Side-chain changes in a nanobody against a DUF493 protein

The target, a DUF493 domain-containing protein from unclassified Candidatus Omnitrophota: MSERLPSVPKLQFPIICHYRIIAVNRNEISVDIESVLKKFEVKTKLQDGNKSNKSNYLSFGVDINVKSKEEMCKVNSDLLNVEGVKMVL

The starting binder, a 122-residue nanobody: QVQLAESGGGLVQAGGSLRLSCAASGRTDSLNGMGWFRQAPGKERDFVAGIRVPDDLTYYADSVKGRFTITRDNYKNTLYLQMDSLKPEDTAVYYCKGRVVEGDGSYSEHVWGQGTLVTVSS

The predicted pose of the binder on its target:
């Protein structure tokens, strides 16, 4: 019954976060995402698992070495602010 | 920690139906979103369907829209994928992915399940 984390987990930054970004398939979507990612320490290049232009959504994978709780929050908000990004998983 | 466990995969005839389940355990009250992905042999892992929390907005790849339905049961912390009108092209290992976010949005944990195989025979 008890929730496991009443206070801060002992997050050991830096931590590698494995993001999956779901975005509308539009021109420049990958460029706009990469522009946001330049602000962070990306560990893998942005991978589009489906390079076809036929899908309504694209799924991008990226690993980011996140250095703080503040940066973790900023990664999420900055990605969601890109026009066409619908989910960050 | 969050753990995801998929189930419900199997062999089914074309035109048939399957329902996949993804049971989430651990810190599920902070789960921000969940989705289904699939990987056919020799292919990359493709997006199938996703559901955002708390507004439950859903997104579907065009290849499955109208045939697949993603739903979530908050009481059971379980994600479902109802797959109808299955085609041989739907054959793949299906993976569940989730994201945990702290209440203030400062923590994120990205979790994949182990996968469940769906085989659609013609």
């Amino acid at each position: 019954m008890s929730e496991r984390l009443p206070s801060v987990p002992k997050l050991q930054f830096p931590i590698i976060c494995h993001y999956r970004i779901i975005a509308v398939n539009r021109n420049e979507i990958s460029v706009d995402i990469e522009s946001v990612l330049k602000k962070f320490e990306v560990k893998t290049k942005l991978q589009d698992g489906n390079k076809s232009n036929k899908s309504n959504y694209l799924s991008f994978g990226v690993d980011i070495n996140v250095k703080s709780k503040e940066e973790m929050c900023k990664v999420n908000s900055d990605l969601l602010n890109v026009e066409g990004v619908k989910m960050v998983l | 920690q969050v753990q995801l466990a998929e189930s419900g995969g199997g062999l089914v005839q074309a035109g048939g139906s399957l329902r996949l389940s993804c049971a989430a355990s651990g810190r599920t009250d902070s789960l921000n979103g969940m989705g289904w992905f699939r990987q056919a042999p020799g292919k990359e892992r493709d997006f199938v369907a996703g559901i955002r929390v708390p507004d439950d907005l859903t997104y579907y790849a065009d290849s499955v829209k109208g045939r697949f339905t993603i739903t979530r049961d908050n009481y059971k912390n379980t994600l479902y994928l109802q797959m109808d009108s299955l085609k041989p092209e739907d054959t793949a290992v299906y993976y569940c992915k989730g994201r945990v976010v702290e209440g203030d949005g400062s923590y994120s944990e990205h979790v994949w399940g182990q996968g469940t195989l769906v085989t659609v025979s013609s």

The site spans target strands bearing Y19, R20, I22, Y57 and K86 to L89, a helix bearing M72 and N76, and nearby loops. Numbering is sequential along each chain and follows no antibody scheme. All structures and effects on binding here are computed, with nothing measured. Each variant modifies the working design, the best so far.

1. Q: Binder R52, in CDR2, hydrogen-bonds to the backbone of target K86 and rests against M87. Is R to K at position 52 likely to hurt binding? A: No, it is predicted to help, and this becomes the working design. Lysine makes the same contacts, so they leave the gain unexplained.

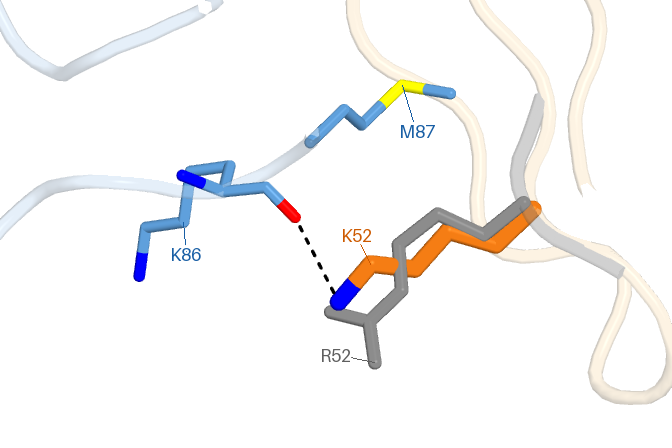
R to K at position 52, with the old side chain gray, the new one orange, and target K86 and M87 blue. Only one of the repeated predictions is pictured each time, with dashes for its possible hydrogen bonds; the text goes by what most predictions agree on, which may be fewer bonds.

2. Q: Binder P54 has no stable target contact, while S108 lies against target M72. Do P to S at position 54 and S to A at position 108 improve or worsen predicted binding? A: They worsen it and are dropped. No reliable pose emerges, so the cause is unclear.

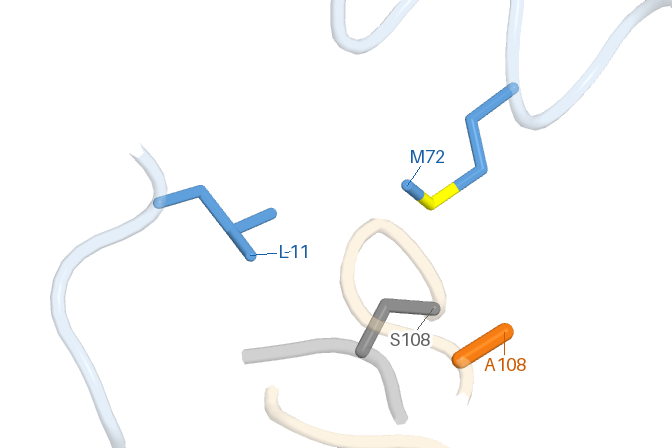
S to A at position 108, with target L11 and M72.

3. Q: Binder Y107, in CDR3, touches target V8. Is Y to E at position 107 beneficial, detrimental or neutral? A: Detrimental in the prediction, so tyrosine stays. Glutamate meets target K10, while the binder framework loses contacts with target N56 and Y57. Trading a ring for a charge beside valine may unsettle the fit.

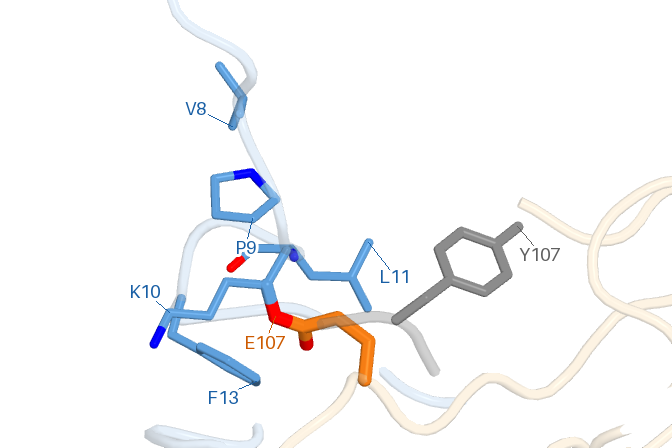
Y to E at position 107, with target V8, K10 and L11.

4. Q: Binder G33, in CDR1, grazes target L89, and Y107 touches target V8. Where does a variant with G to N at position 33 and Y to E at position 107 land relative to the working design? A: Above it in predicted binding, and both changes are kept. In a shifted pose, N33 meets target M87 and hydrogen-bonds to the V88 backbone, while E107 skims target M72 and C73. Since glutamate alone hurts, asparagine likely supplies the gain by anchoring to the strand.

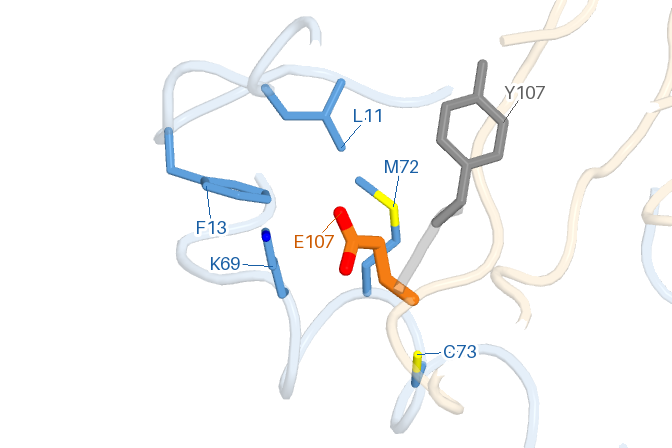
Y to E at position 107, with target K69, M72 and C73.

5. Q: Binder G50 brushes target M87, and E109 lies against target L11. What happens with G to S at position 50 and E to K at position 109? A: Predicted binding gets far weaker, and neither is kept. With no dependable pose, crowding at 50 and charge reversal at 109 remain only possible explanations.

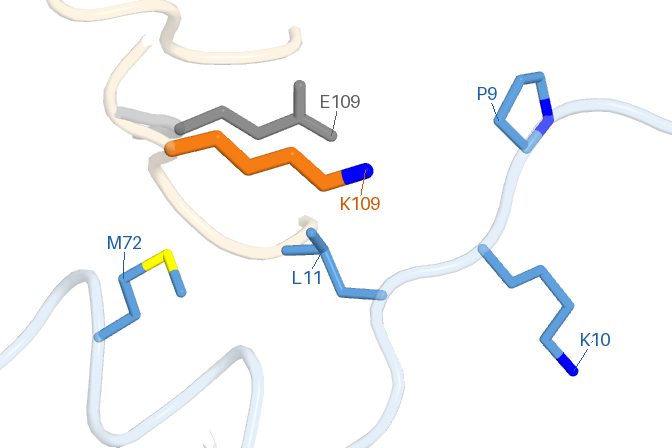
E to K at position 109, with target K10, L11 and M72.

6. Q: Binder E107 skims target M72 and C73. Does E to F at position 107 make binding better? A: No, it is predicted to be far worse, so glutamate stays. Phenylalanine lies against target N76, and binder F47 loses target R20. A nonpolar ring may be a poor partner for the N76 amide.

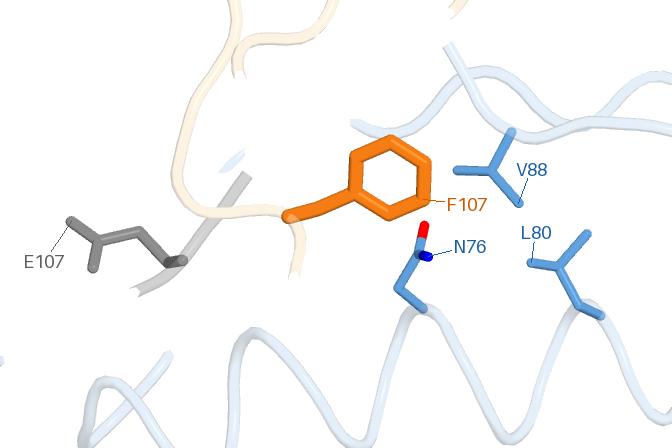
E to F at position 107, with target N76, L80 and V88.

7. Q: Binder S108 grazes target M72 and C73, while H110 touches target C17 and Y19 and hydrogen-bonds to the H18 backbone. Are S to A at position 108 and H to F at position 110 likely to hurt? A: Yes, predicted binding falls sharply, and both are dropped. A108 brushes target M72, and F110 meets target Y19 and L89 without the backbone bond. Losing either polar group could contribute.

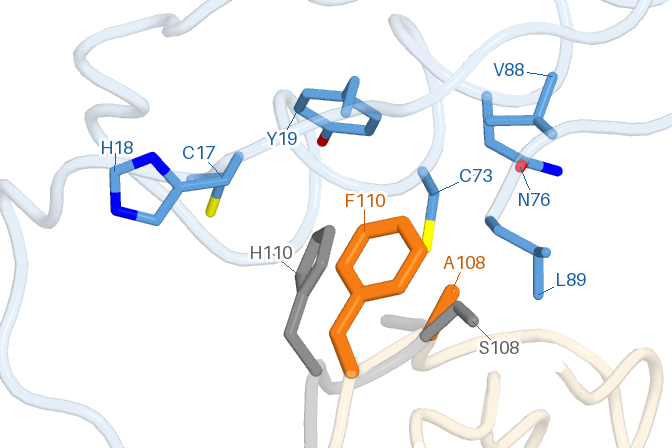
S to A at position 108 and H to F at position 110, with target H18, Y19 and L89.

8. Q: Binder Y59 sits against target I22, Y57, K86 and M87, and H110 holds target C17 to Y19. Do Y to Q at position 59 and H to F at position 110 improve or worsen predicted binding? A: They worsen it greatly and are discarded. No trustworthy pose shows why, though glutamine may cover that largely hydrophobic patch poorly.

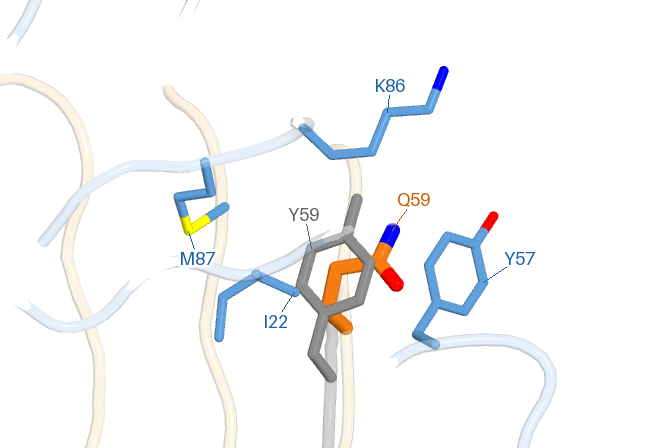
Y to Q at position 59, with target I22, Y57, K86 and M87.

9. Q: Binder H110 touches target C17 and Y19 and bonds to the H18 backbone. Is H to F at position 110 alone beneficial, detrimental or neutral? A: Strongly detrimental in the prediction, so histidine stays. Phenylalanine meets target Y19 and L89, and binder R99 loses its contact with L89. A ring alone seems insufficient, probably because the backbone bond needs a histidine nitrogen.

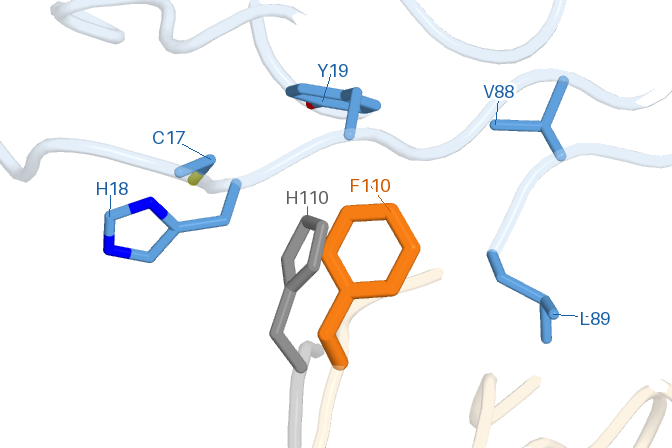
H to F at position 110, with target C17, H18, Y19 and L89.

10. Q: Binder Y59 covers target I22, Y57, K86 and M87, and S108 grazes target M72 and C73. Where does a variant with Y to W at position 59 and S to Y at position 108 land? A: Far below the working design in predicted binding, so it is set aside. W59 loses target K86, as does the hydrogen bond from binder K52, while Y108 bonds to target N76. Either larger side chain may strain the fit.

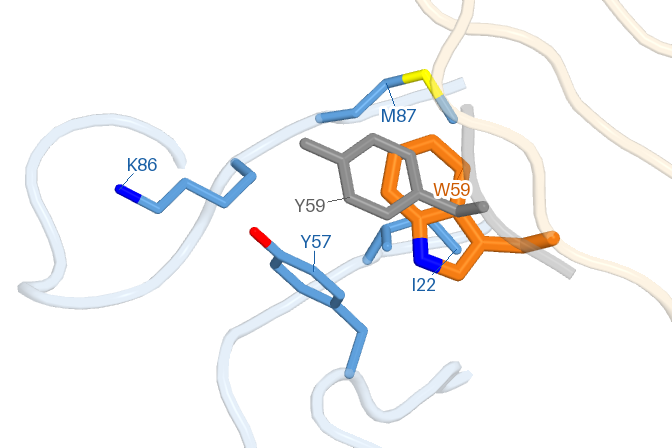
Y to W at position 59, with target I22, Y57, K86 and M87.

11. Q: Binder Y59 covers that same patch, and E107 skims target M72 and C73. What happens with Y to F at position 59 and E to Q at position 107? A: Predicted binding improves, and both join the working design. F59 keeps the patch and Q107 hydrogen-bonds to target N76, although binder K52 loses its backbone bond. The tyrosine hydroxyl looks dispensable and the paired amides may help, but neither change is tested alone.

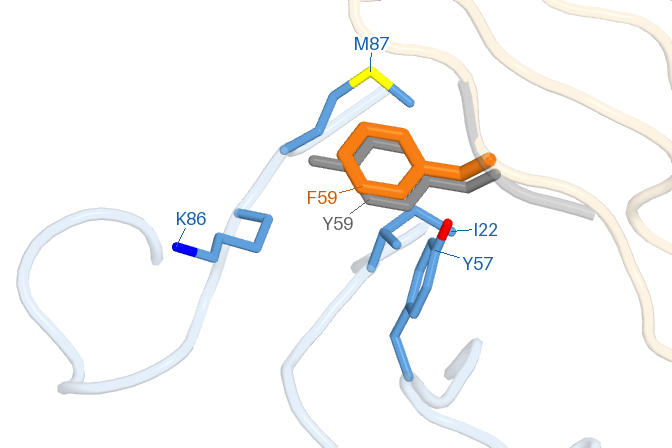
Y to F at position 59, with target I22, Y57, K86 and M87.

12. Q: Binder N33 touches target M87 and bonds to the V88 backbone, while M34 brushes target L89. Do N to F at position 33 and M to W at position 34 make binding better? A: No, it is predicted to be far worse, and both are dropped. The pose is uncertain, but phenylalanine lacks a hydrogen-bonding side chain, and either ring could cause crowding.

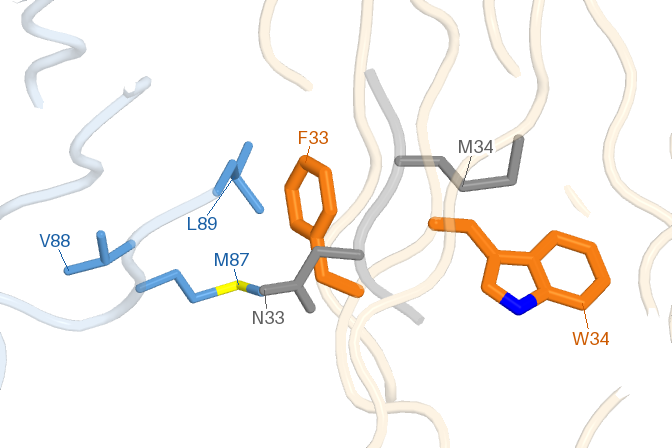
N to F at position 33 and M to W at position 34, with target M87, V88 and L89.

13. Q: Binder R99 bonds to target N76 and touches L89, while S108 now rests against target K69 and M72. Are R to L at position 99 and S to A at position 108 likely to hurt? A: Yes, the predicted loss is large, and neither is kept. In a shifted pose, both contact target N76, with A108 bonding through its backbone. Losing the arginine's bond and the salt bridge from binder E102 to target K69 may contribute.

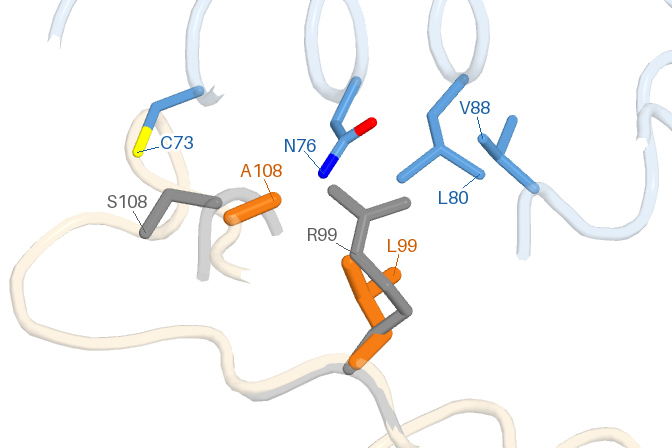
R to L at position 99 and S to A at position 108, with target C73 and N76.

14. Q: Binder R99 engages target N76 and L89, while H110 touches target C17, Y19 and M72 and bonds to Y19 and the H18 backbone. Do R to L at position 99 and H to F at position 110 improve or worsen predicted binding? A: They worsen it and are discarded. The binder shifts, placing L99 against target N76 and F110 against target Y19, M72, N76, V88 and L89. Broader packing apparently cannot replace the hydrogen bonds.

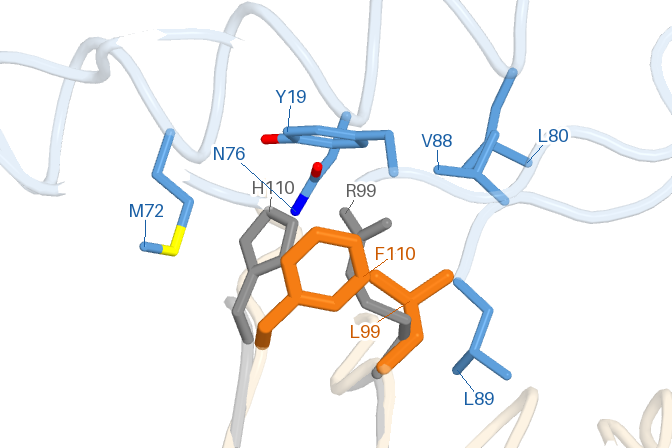
R to L at position 99 and H to F at position 110, with target Y19, M72 and N76.

15. Q: Binder L57 has no lasting target contact, and S108 touches target K69 and M72. Is pairing L to D at position 57 with S to A at position 108 beneficial, detrimental or neutral? A: Highly detrimental as modelled, so neither stays. D57 finds no partner, A108 only grazes target M72 and C73, and the shifted binder loses its E102 salt bridge. A looser hold on the helix may be responsible.

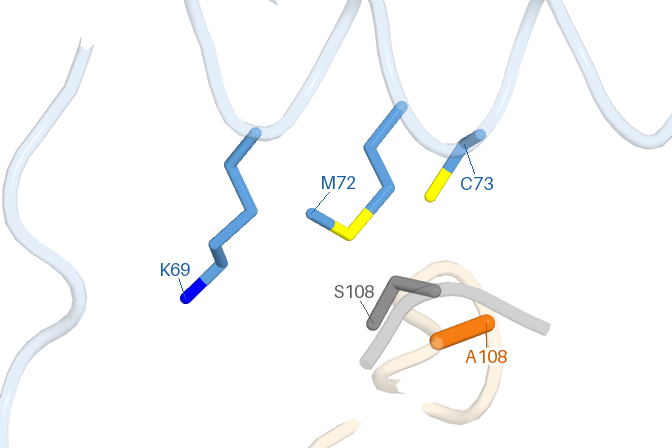
S to A at position 108, with target K69, M72 and C73.

16. Q: Binder S108 rests against target K69 and M72. Where does S to A at position 108 land on its own? A: Far below the working design in predicted binding, so serine stays. Alanine merely brushes target L11 and M72, and the pose shifts, costing contacts with target R20, I22 and M87. The hydroxyl may help position CDR3, though no hydrogen bond to the target accounts for this.

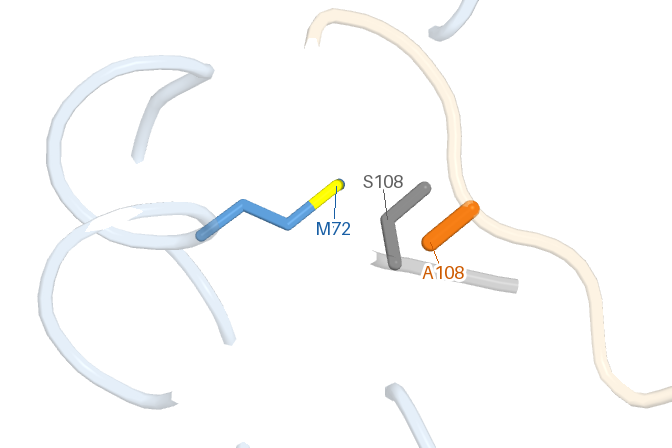
S to A at position 108, with target M72.

17. Q: Binder F59 covers target I22, Y57, K86 and M87, and R99 engages target N76 and L89. What happens with F to Y at position 59 and R to L at position 99? A: Predicted binding gets much weaker, and both are dropped. Y59 keeps the patch and L99 touches target L89, but neither L99 nor binder Q107 bonds to target N76. That suggests a cost at position 99, without isolating it.

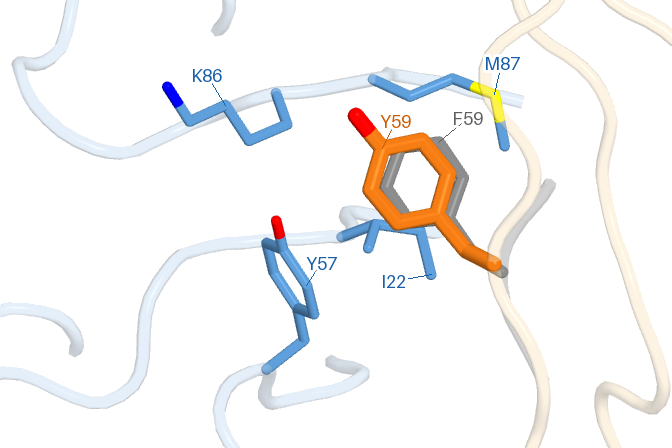
F to Y at position 59, with target I22, Y57, K86 and M87.

18. Q: Binder S108 touches target K69 and M72, and H110 holds target C17 to Y19 and M72. Do S to N at position 108 and H to S at position 110 make binding better? A: No, it is predicted to be far worse, and neither is kept. The pose shifts, with N108 against target L11 and S110 scarcely reaching target H18 and L89. Serine, though polar, may be too short to replace histidine.

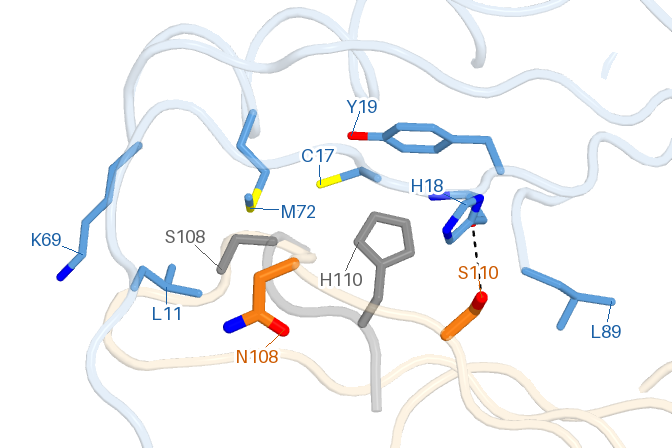
S to N at position 108 and H to S at position 110, with target L11, H18 and L89.

The best design is variant 11, which differs from the start by G to N at position 33, R to K at position 52, Y to F at position 59 and Y to Q at position 107. It is predicted to bind far better than the start, with moderate confidence in the modelled interface.

Its sequence: QVQLAESGGGLVQAGGSLRLSCAASGRTDSLNNMGWFRQAPGKERDFVAGIKVPDDLTFYADSVKGRFTITRDNYKNTLYLQMDSLKPEDTAVYYCKGRVVEGDGSQSEHVWGQGTLVTVSS

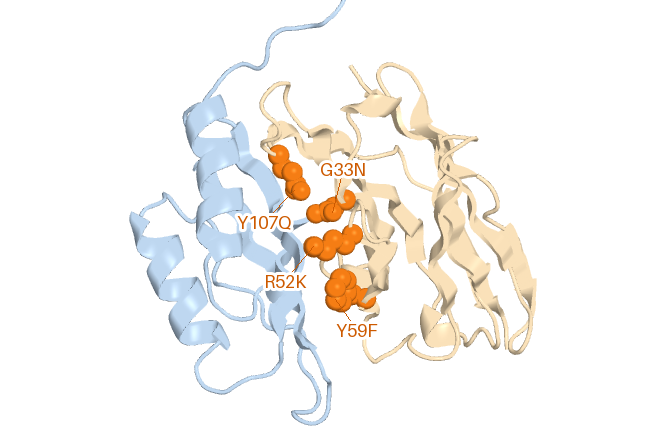
The final complex, with the target pale blue, the binder pale orange and the changed side chains as orange spheres.

Against this target, the predictions favor polar side chains that reach the strand backbones: binder N33 to target V88, H110 to target H18, and K97 to target H18 and L89. Beside these, aromatic binder residues F37, F47 and F59 cover target R20, I22, Y57, M87 and L89, although positions 37, 47 and 97 are never varied. Lysine is preferred to arginine at 52.

Along the target helix, the favored design keeps a small serine at 108, offers R99 and Q107 as hydrogen-bond partners for target N76, and pairs acidic E102 and E109 with target K69.

The predictions argue most clearly against phenylalanine at 107 or 110 and alanine at 108, each costly alone. Leucine at 99, glutamine or tryptophan at 59, lysine at 109 and bulky rings at 33 and 34 also look unfavorable, but appear only in paired changes.